# Mutating an antibody against the putative nitrogen fixation protein NifT

The target was NifT, a small putative nitrogen fixation protein from Gammaproteobacteria.

Target sequence: MANIILRQRADGMHCYIAKKDLEAKVTFLEFDRPDYWGGRIELESGQDWFIAPLTARPAFPVTLRAKKCES

The site combined β-strands and neighbouring loops, mixing exposed hydrophobic side chains with charged ones. The binder was an antibody Fv with a heavy chain (HC) and a light chain (LC).

Starting design: VH: QVQLVQSGAEVKKPGASVKVSCKASGYTVNPLIAHWVRQAPGQGLEWVGWIYIGLGLQFYAQKFRGRVTMTRDTSISTAYMELSRLRSDDTAVYYCARQFITKNKIIDRYWGRGTLVTVSS VL: QAVLTQPPSVSGAPGQRVTISCTGSSSPSGIFLVGHWYQQLPGTAPKLLIYGADYRPSGVPDRFSGSKSGTSASLAITGLQAEDEADYYCQSSSIEDFEMVFGGGTQLTVL

Backbone model:
């Protein structure tokens, strides 16, 4: 489990992983719907993370708990 | 429409384990989350945990960590909850509440009828 | 750990309006109370009444409504009927710990 920060930038969504001081572009988000948002996140770094799905799209920037997925 | 069928009532002795099943049937949907919620006689709802079906990731309430295991078999659309080292205060109705997604909508918090687990000596 | 507080009971006469409150803790992420509401009739499984604070699923009468403000949510029932006599639970999720939390439940009595 780690805190991540998701933000919208001019070139797309970016994920900052606070404990690693690492930022990467988000290349995939499993659910990006008004009524269901989150799930598996793929980063351009090759890492996959999981966010428990929300019942609404959050306002950005947002700080969330995420679980790193095993490949 | 989705139908949820839970396994039948069980009577267990203290120290035993129980495994409750929750099978989804009906039209084709993509399963998302299976919640497990219990209700002791005369008591409120207590969340036990949930499993994210696609990745097989489990999230348990702290009270049950170390005693509960949630699994699934996607080939038969069935979610499972196993509770070990049973004690009398585990006597409750155990509900599955499942979430599915179609192209157009979320089918959220659709509940099974419950499975009574009685733990007595 | 998030805690949801509901009154243990409320009552109303047929035709009246009642409200049931649900107050939860806040979360650092600002996502703390989802605002789901469940009705549990005697001897039955719970049923979803309100999804995501104010959305009413198909088949739920429009006299049931939900609202959310800050760390609080409210279920309102207008035109109270005898069949509304039930237990009502609010639910939230804590994103920080992936936990799901129910309120203690509210017993609604129709006088």

At the outset, the HC lay against target F50, A52 and P53 and a loop carrying E30, F31, R33 and Y36. The LC also reached F50 and A52, along with M1, L54, R65 and A66. Antibody residues always carry HC or LC here, and numbering runs sequentially along each chain. All structures and binding effects are computed predictions, so experiments might tell a different story.

## LC I31Y

LC I31, in CDR-L1, rested against target L54. With tyrosine in its place, the modelled interaction stayed about the same, and the mutation was not kept. The ring found no lasting contact, suggesting that the original one contributed little.

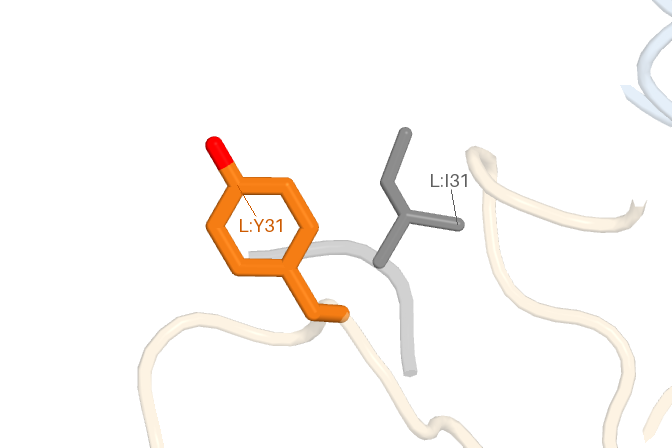
LC I31Y, with the old binder laid onto the new pose, the old side chain gray and the new one orange; target residues, blue in other close-ups, are too distant to appear. Dashes in these pictures mark polar contacts in a single prediction; the text goes by what most predictions agree on, which may be fewer bonds.

## HC Y52R

In CDR-H2, HC Y52 hydrogen-bonded to target E30 and lay against F50 and P53. Arginine made the modelled interaction far weaker, and the mutant could not be placed reliably on the target. Although arginine can pair with glutamate, it was probably a poor substitute for an aromatic ring beside F50.

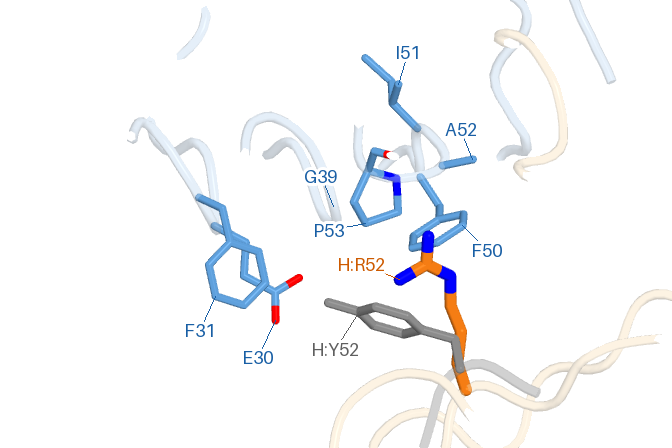
HC Y52R laid onto the earlier design's pose, with target E30, F31, F50 and P53 among the residues shown.

## LC S93Q + LC F98W

Both positions belong to CDR-L3. LC S93 had no stable target contact, whereas LC F98 touched M1, F50, A52, R65 and A66. The modelled interaction got stronger, making this the best design so far.

LC W98 kept those neighbours, added I51 and hydrogen-bonded to the R65 backbone. LC Q93 grazed A52, P53 and L54. Elsewhere, LC L33 gained contact with L54 and HC F59 left F50. Tryptophan's larger ring and NH donor plausibly helped, but the credit belongs to the pair.

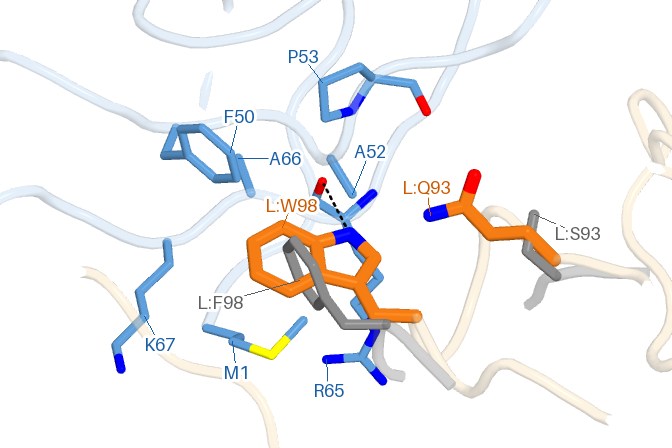
LC S93Q + LC F98W with target M1, F50, A52, P53, R65, A66 and K67.

## LC I31Y + LC L33K

In CDR-L1, LC I31 now only brushed target V62, while LC L33 leaned on L54 and T55. Changing both weakened the modelled interaction, and the pair was dropped.

Neither new side chain held a contact, and framework residue LC Y51 lost T55. Since LC I31Y had been neutral in the starting design, the likelier cause was trading a hydrophobic leucine beside L54 for a charged lysine.

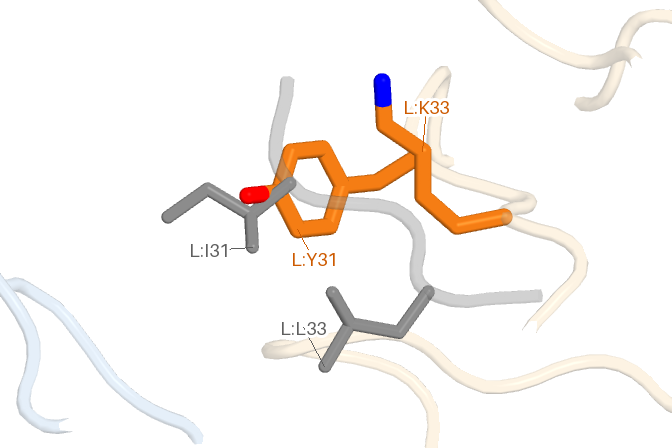
LC I31Y + LC L33K, with the old binder laid onto the new pose and no target residue near enough to draw.

## HC N104G

HC N104, in CDR-H3, used its backbone to hydrogen-bond to target R33. Removing the side chain left the modelled interaction essentially unchanged, so asparagine stayed. Glycine made the same bond, which probably explains why the side chain was dispensable.

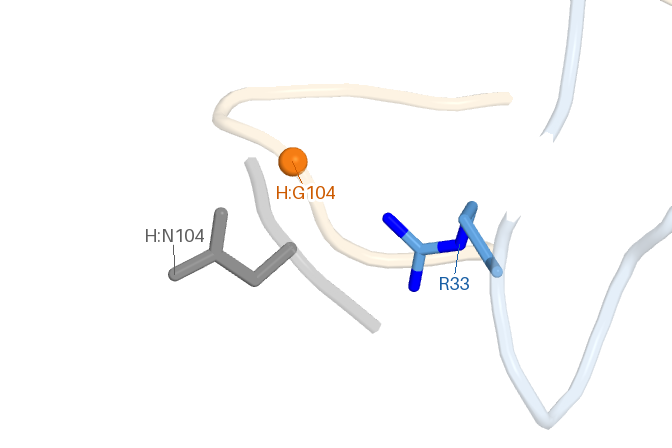
HC N104G beside target R33.

## HC Y52W + HC K105F

HC Y52 still bonded to target E30 and touched F50, while the backbone of HC K105, in CDR-H3, bonded to R33. This mutant's modelled interaction was weaker, and neither change was retained.

HC W52 touched F31, F50 and P53 but lacked the E30 bond, and HC F105 preserved the backbone bond. HC I107 and LC V34 gained contacts, while HC I33 lost P53 and LC Y51 lost D35 and T55. Extra aromatic surface may not have repaid the missing hydrogen bonds, though neither mutation was tested alone.

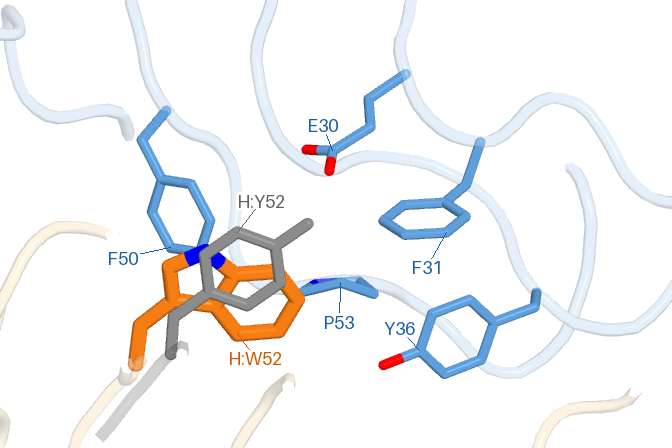
HC Y52W with target E30, F31, Y36, F50 and P53.

## HC Y52G + HC I106D

This mutant changed HC Y52, the partner of target E30 and F50, together with HC I106, a CDR-H3 residue that skimmed R33 and D35. The modelled interaction became much weaker, leaving no trustworthy pose to inspect. Losing the tyrosine ring and hydroxyl was a likely cause, although a new negative charge near D35 could also have hurt.

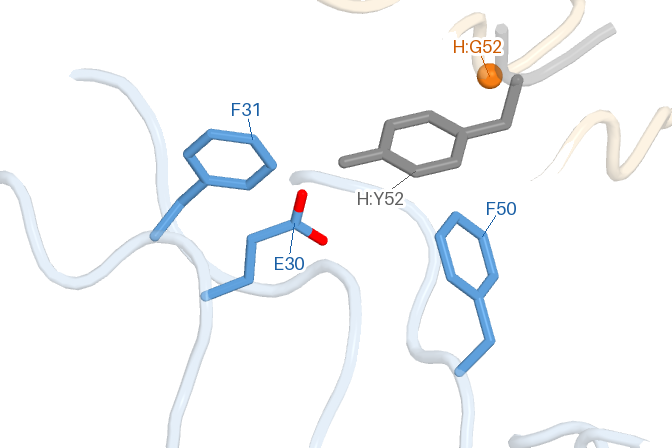
HC Y52G with target E30, F31 and F50.

## LC E96L

LC E96, in CDR-L3, made only glancing contact with target R65 in the best design so far. Leucine strengthened the modelled interaction and was carried forward.

LC L96 settled against T63, and its backbone hydrogen-bonded to R65. Neighbouring LC I95 gained a backbone-to-backbone bond with R65, and HC I107 met R33. The glutamate had formed no salt bridge despite the nearby arginine, so a nonpolar side chain covering T63 probably made better use of the position.

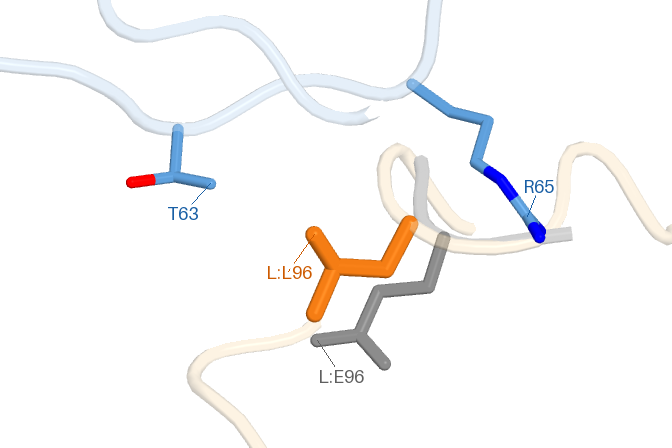
LC E96L beside target T63 and R65.

## HC K105D + LC W98L

HC K105 held target R33 through its backbone. LC W98 touched M1, F50 to A52 and R65 to K67, and bonded to the R65 backbone. Together, the replacements gave a weaker modelled interaction and were set aside.

HC D105 kept its backbone bond and added a salt bridge to R33. LC L98, however, reached only M1, A52 and R65, and the bonds to R65 from this position and LC I95 disappeared. The smaller side chain seems to have cost more than the salt bridge returned.

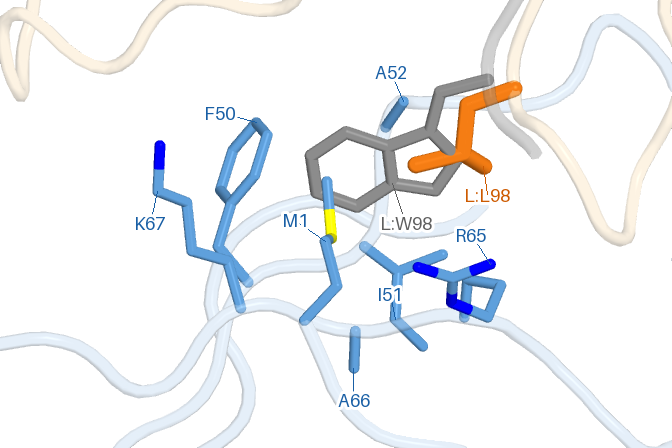
LC W98L among target M1, F50, I51, A52, R65, A66 and K67.

## HC I33L + HC L57I

HC I33, in CDR-H1, sat against target P53, and HC L57, in CDR-H2, against F50 and K67. Swapping each for its isomer produced a stronger modelled interaction, and both joined the best design so far.

HC L33 still touched P53 and HC I57 still touched F50, while K67 slipped away from both HC I57 and LC W98. These contacts do not explain the gain, though a subtly better fit is possible.

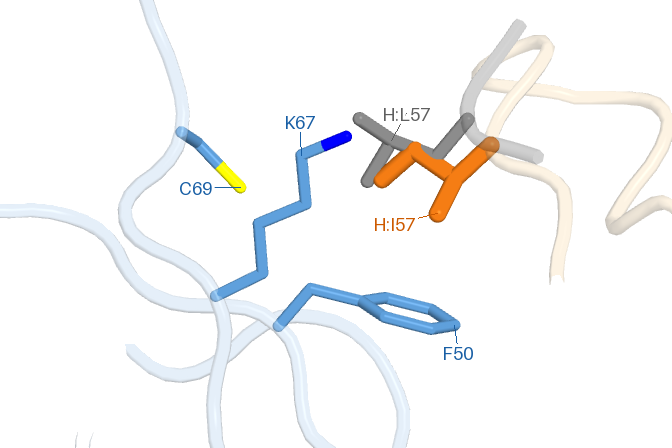
HC L57I with target F50, K67 and C69.

## LC M100Y

LC M100, in CDR-L3, had no persistent contact with the target. The modelled interaction grew stronger with tyrosine, which was kept.

The ring only brushed P53, but LC Q93 gained hydrogen bonds to the backbone and side chain of T55. The benefit may therefore have been indirect, with tyrosine helping to position another residue in its loop.

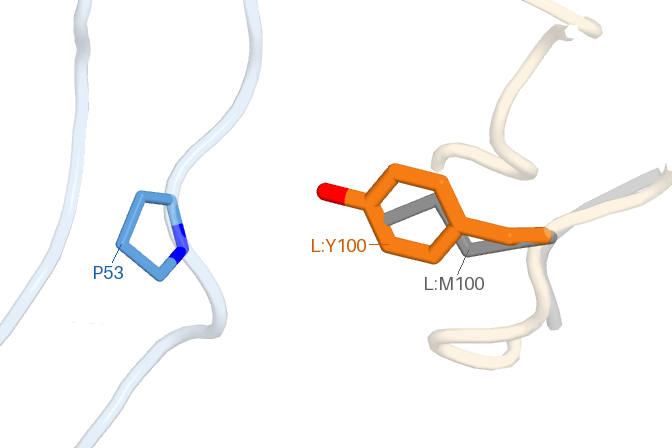
LC M100Y next to target P53.

## LC I95M

In the same loop, LC I95 lay against target L54 and L64. Methionine made no appreciable difference to the modelled interaction and was not adopted. It touched the same leucines, although HC F59 lost R65 and LC W98 lost I51. This patch apparently accepted either hydrophobic shape.

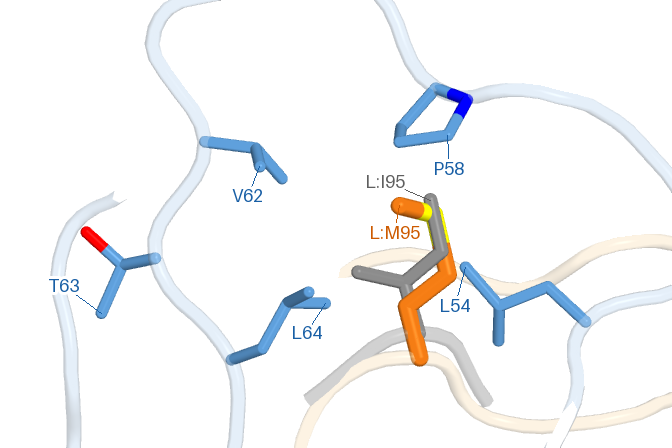
LC I95M with target L54, P58, V62, T63 and L64.

## LC Q93D

By now LC Q93 touched target L54 and hydrogen-bonded to the backbones of P53 and T55, as well as the T55 side chain. With aspartate, the modelled interaction weakened, so glutamine remained.

LC D93 held on to T55 but lost P53 and L54, while HC F59 lost R65 and LC W98 lost I51. Aspartate is shorter and lacks the amide NH that can donate to a backbone carbonyl, which probably cost it the P53 bond.

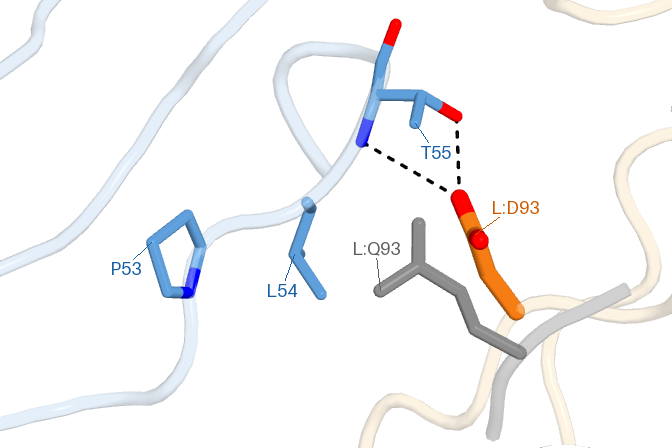
LC Q93D beside target P53, L54 and T55.

## HC L32I

HC L32, in CDR-H1, nestled against target F31 and Y36. The modelled interaction was about as strong with isoleucine, and leucine stayed. Both aromatic contacts survived, HC I101 gained F31, and LC Q93 lost its bond to the T55 side chain. Either isomer seemed able to cover these rings.

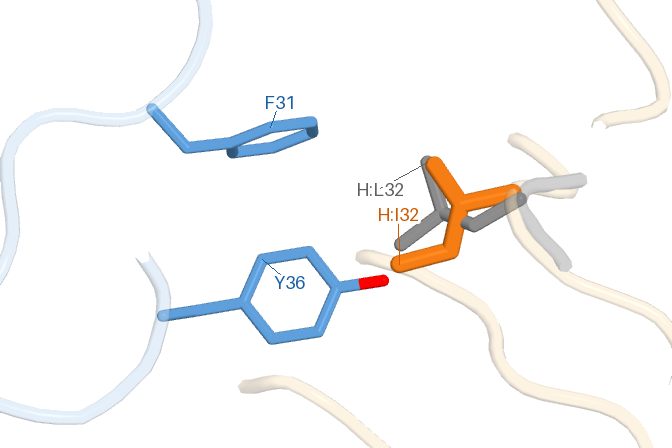
HC L32I against target F31 and Y36.

## HC L55W + LC Y100I

HC L55, in CDR-H2, touched target F50, and LC Y100 lightly contacted P53. A weaker modelled interaction followed from changing both, and the mutant was discarded.

HC W55 kept F50, added R40 and hydrogen-bonded to E30. LC I100 had no lasting contact, LC Q93 lost its bond to the T55 side chain, and HC F59 left R65. Losing tyrosine's indirect support may have outweighed the new contacts, but the bulky tryptophan could also have been responsible.

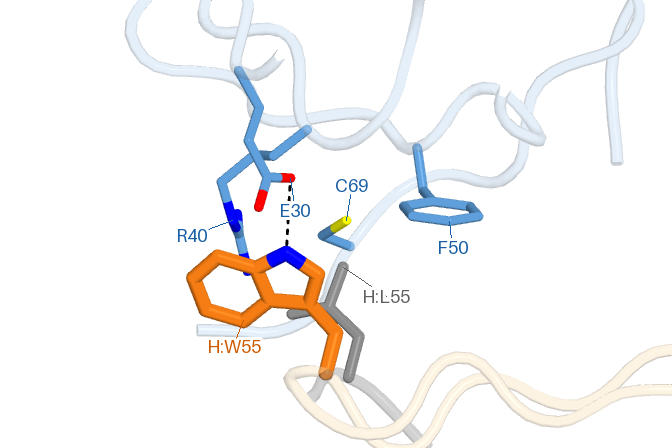
HC L55W with target E30, R40, F50 and C69.

## LC L33R + LC Q93I

LC L33 and LC Q93 both touched target L54, and the glutamine also bonded to P53 and T55. Replacing them weakened the modelled interaction sharply.

LC R33 merely grazed A56, and LC I93 made no stable contact. HC I106 gained Y36, but HC K105 and HC I107 lost R33, and HC F59 lost R65. Putting a charge beside L54 while removing the neighbouring hydrogen bonds probably mismatched this whole stretch.

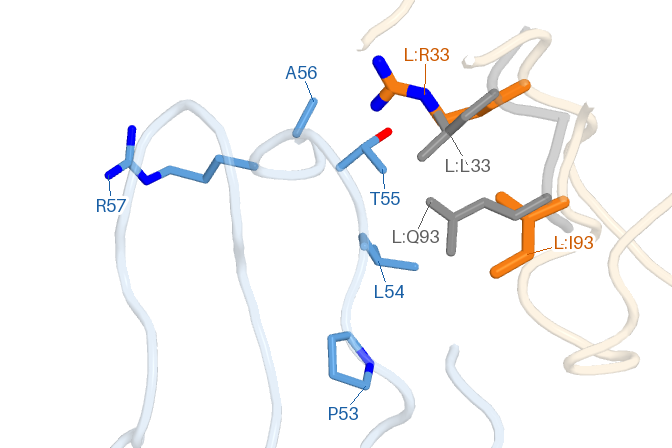
LC L33R + LC Q93I with target P53, L54, T55, A56 and R57.

## The design with HC I33L + HC L57I + LC S93Q + LC E96L + LC F98W + LC M100Y

The best design overall was the one reached with LC M100Y. Its modelled interaction was far stronger than the starting design's, and its interface was predicted with confidence.

Final design: VH: QVQLVQSGAEVKKPGASVKVSCKASGYTVNPLLAHWVRQAPGQGLEWVGWIYIGLGIQFYAQKFRGRVTMTRDTSISTAYMELSRLRSDDTAVYYCARQFITKNKIIDRYWGRGTLVTVSS VL: QAVLTQPPSVSGAPGQRVTISCTGSSSPSGIFLVGHWYQQLPGTAPKLLIYGADYRPSGVPDRFSGSKSGTSASLAITGLQAEDEADYYCQSQSILDWEYVFGGGTQLTVL

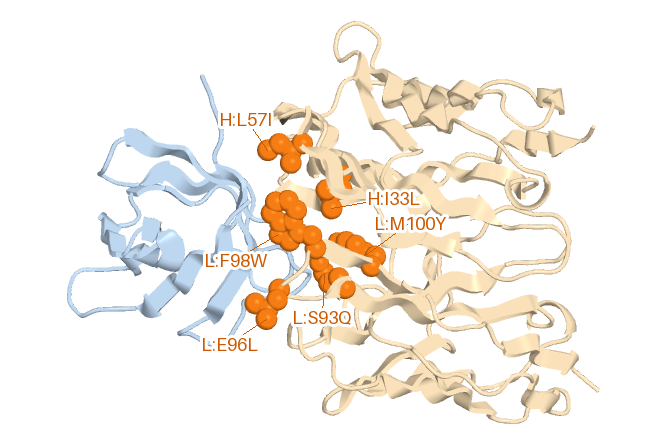
The whole final complex, with the target pale blue, the binder pale orange and side chains that differ from the start as orange spheres.

## What NifT wants from a binder

The predictions favored hydrophobic and aromatic cover around target F50, supplied by HC W50, HC Y52, HC L55, HC I57 and LC W98. Rings that could also hydrogen-bond stood out: HC Y52 reached E30, and LC W98 reached the R65 backbone.

Along target P53 to T55, the favored arrangement combined a long, neutral hydrogen-bonding side chain, LC Q93, with nonpolar HC L33 and LC L33, apparently supported by LC Y100. Hydrophobic residues also suited L64 and T63, met by LC I95 and LC L96, and the F31 and Y36 rings, met by HC L32. CDR-H3 hydrogen-bonded to R33 through its backbone, an arrangement that survived several side-chain changes.

The predictions argued against replacing HC Y52, or shortening LC Q93 to aspartate. Evidence from paired mutations also discouraged shrinking LC W98, making LC Q93 nonpolar or putting a positive charge in place of LC L33. An added salt bridge or larger ring did not ensure stronger predicted binding when established contacts were lost along the way.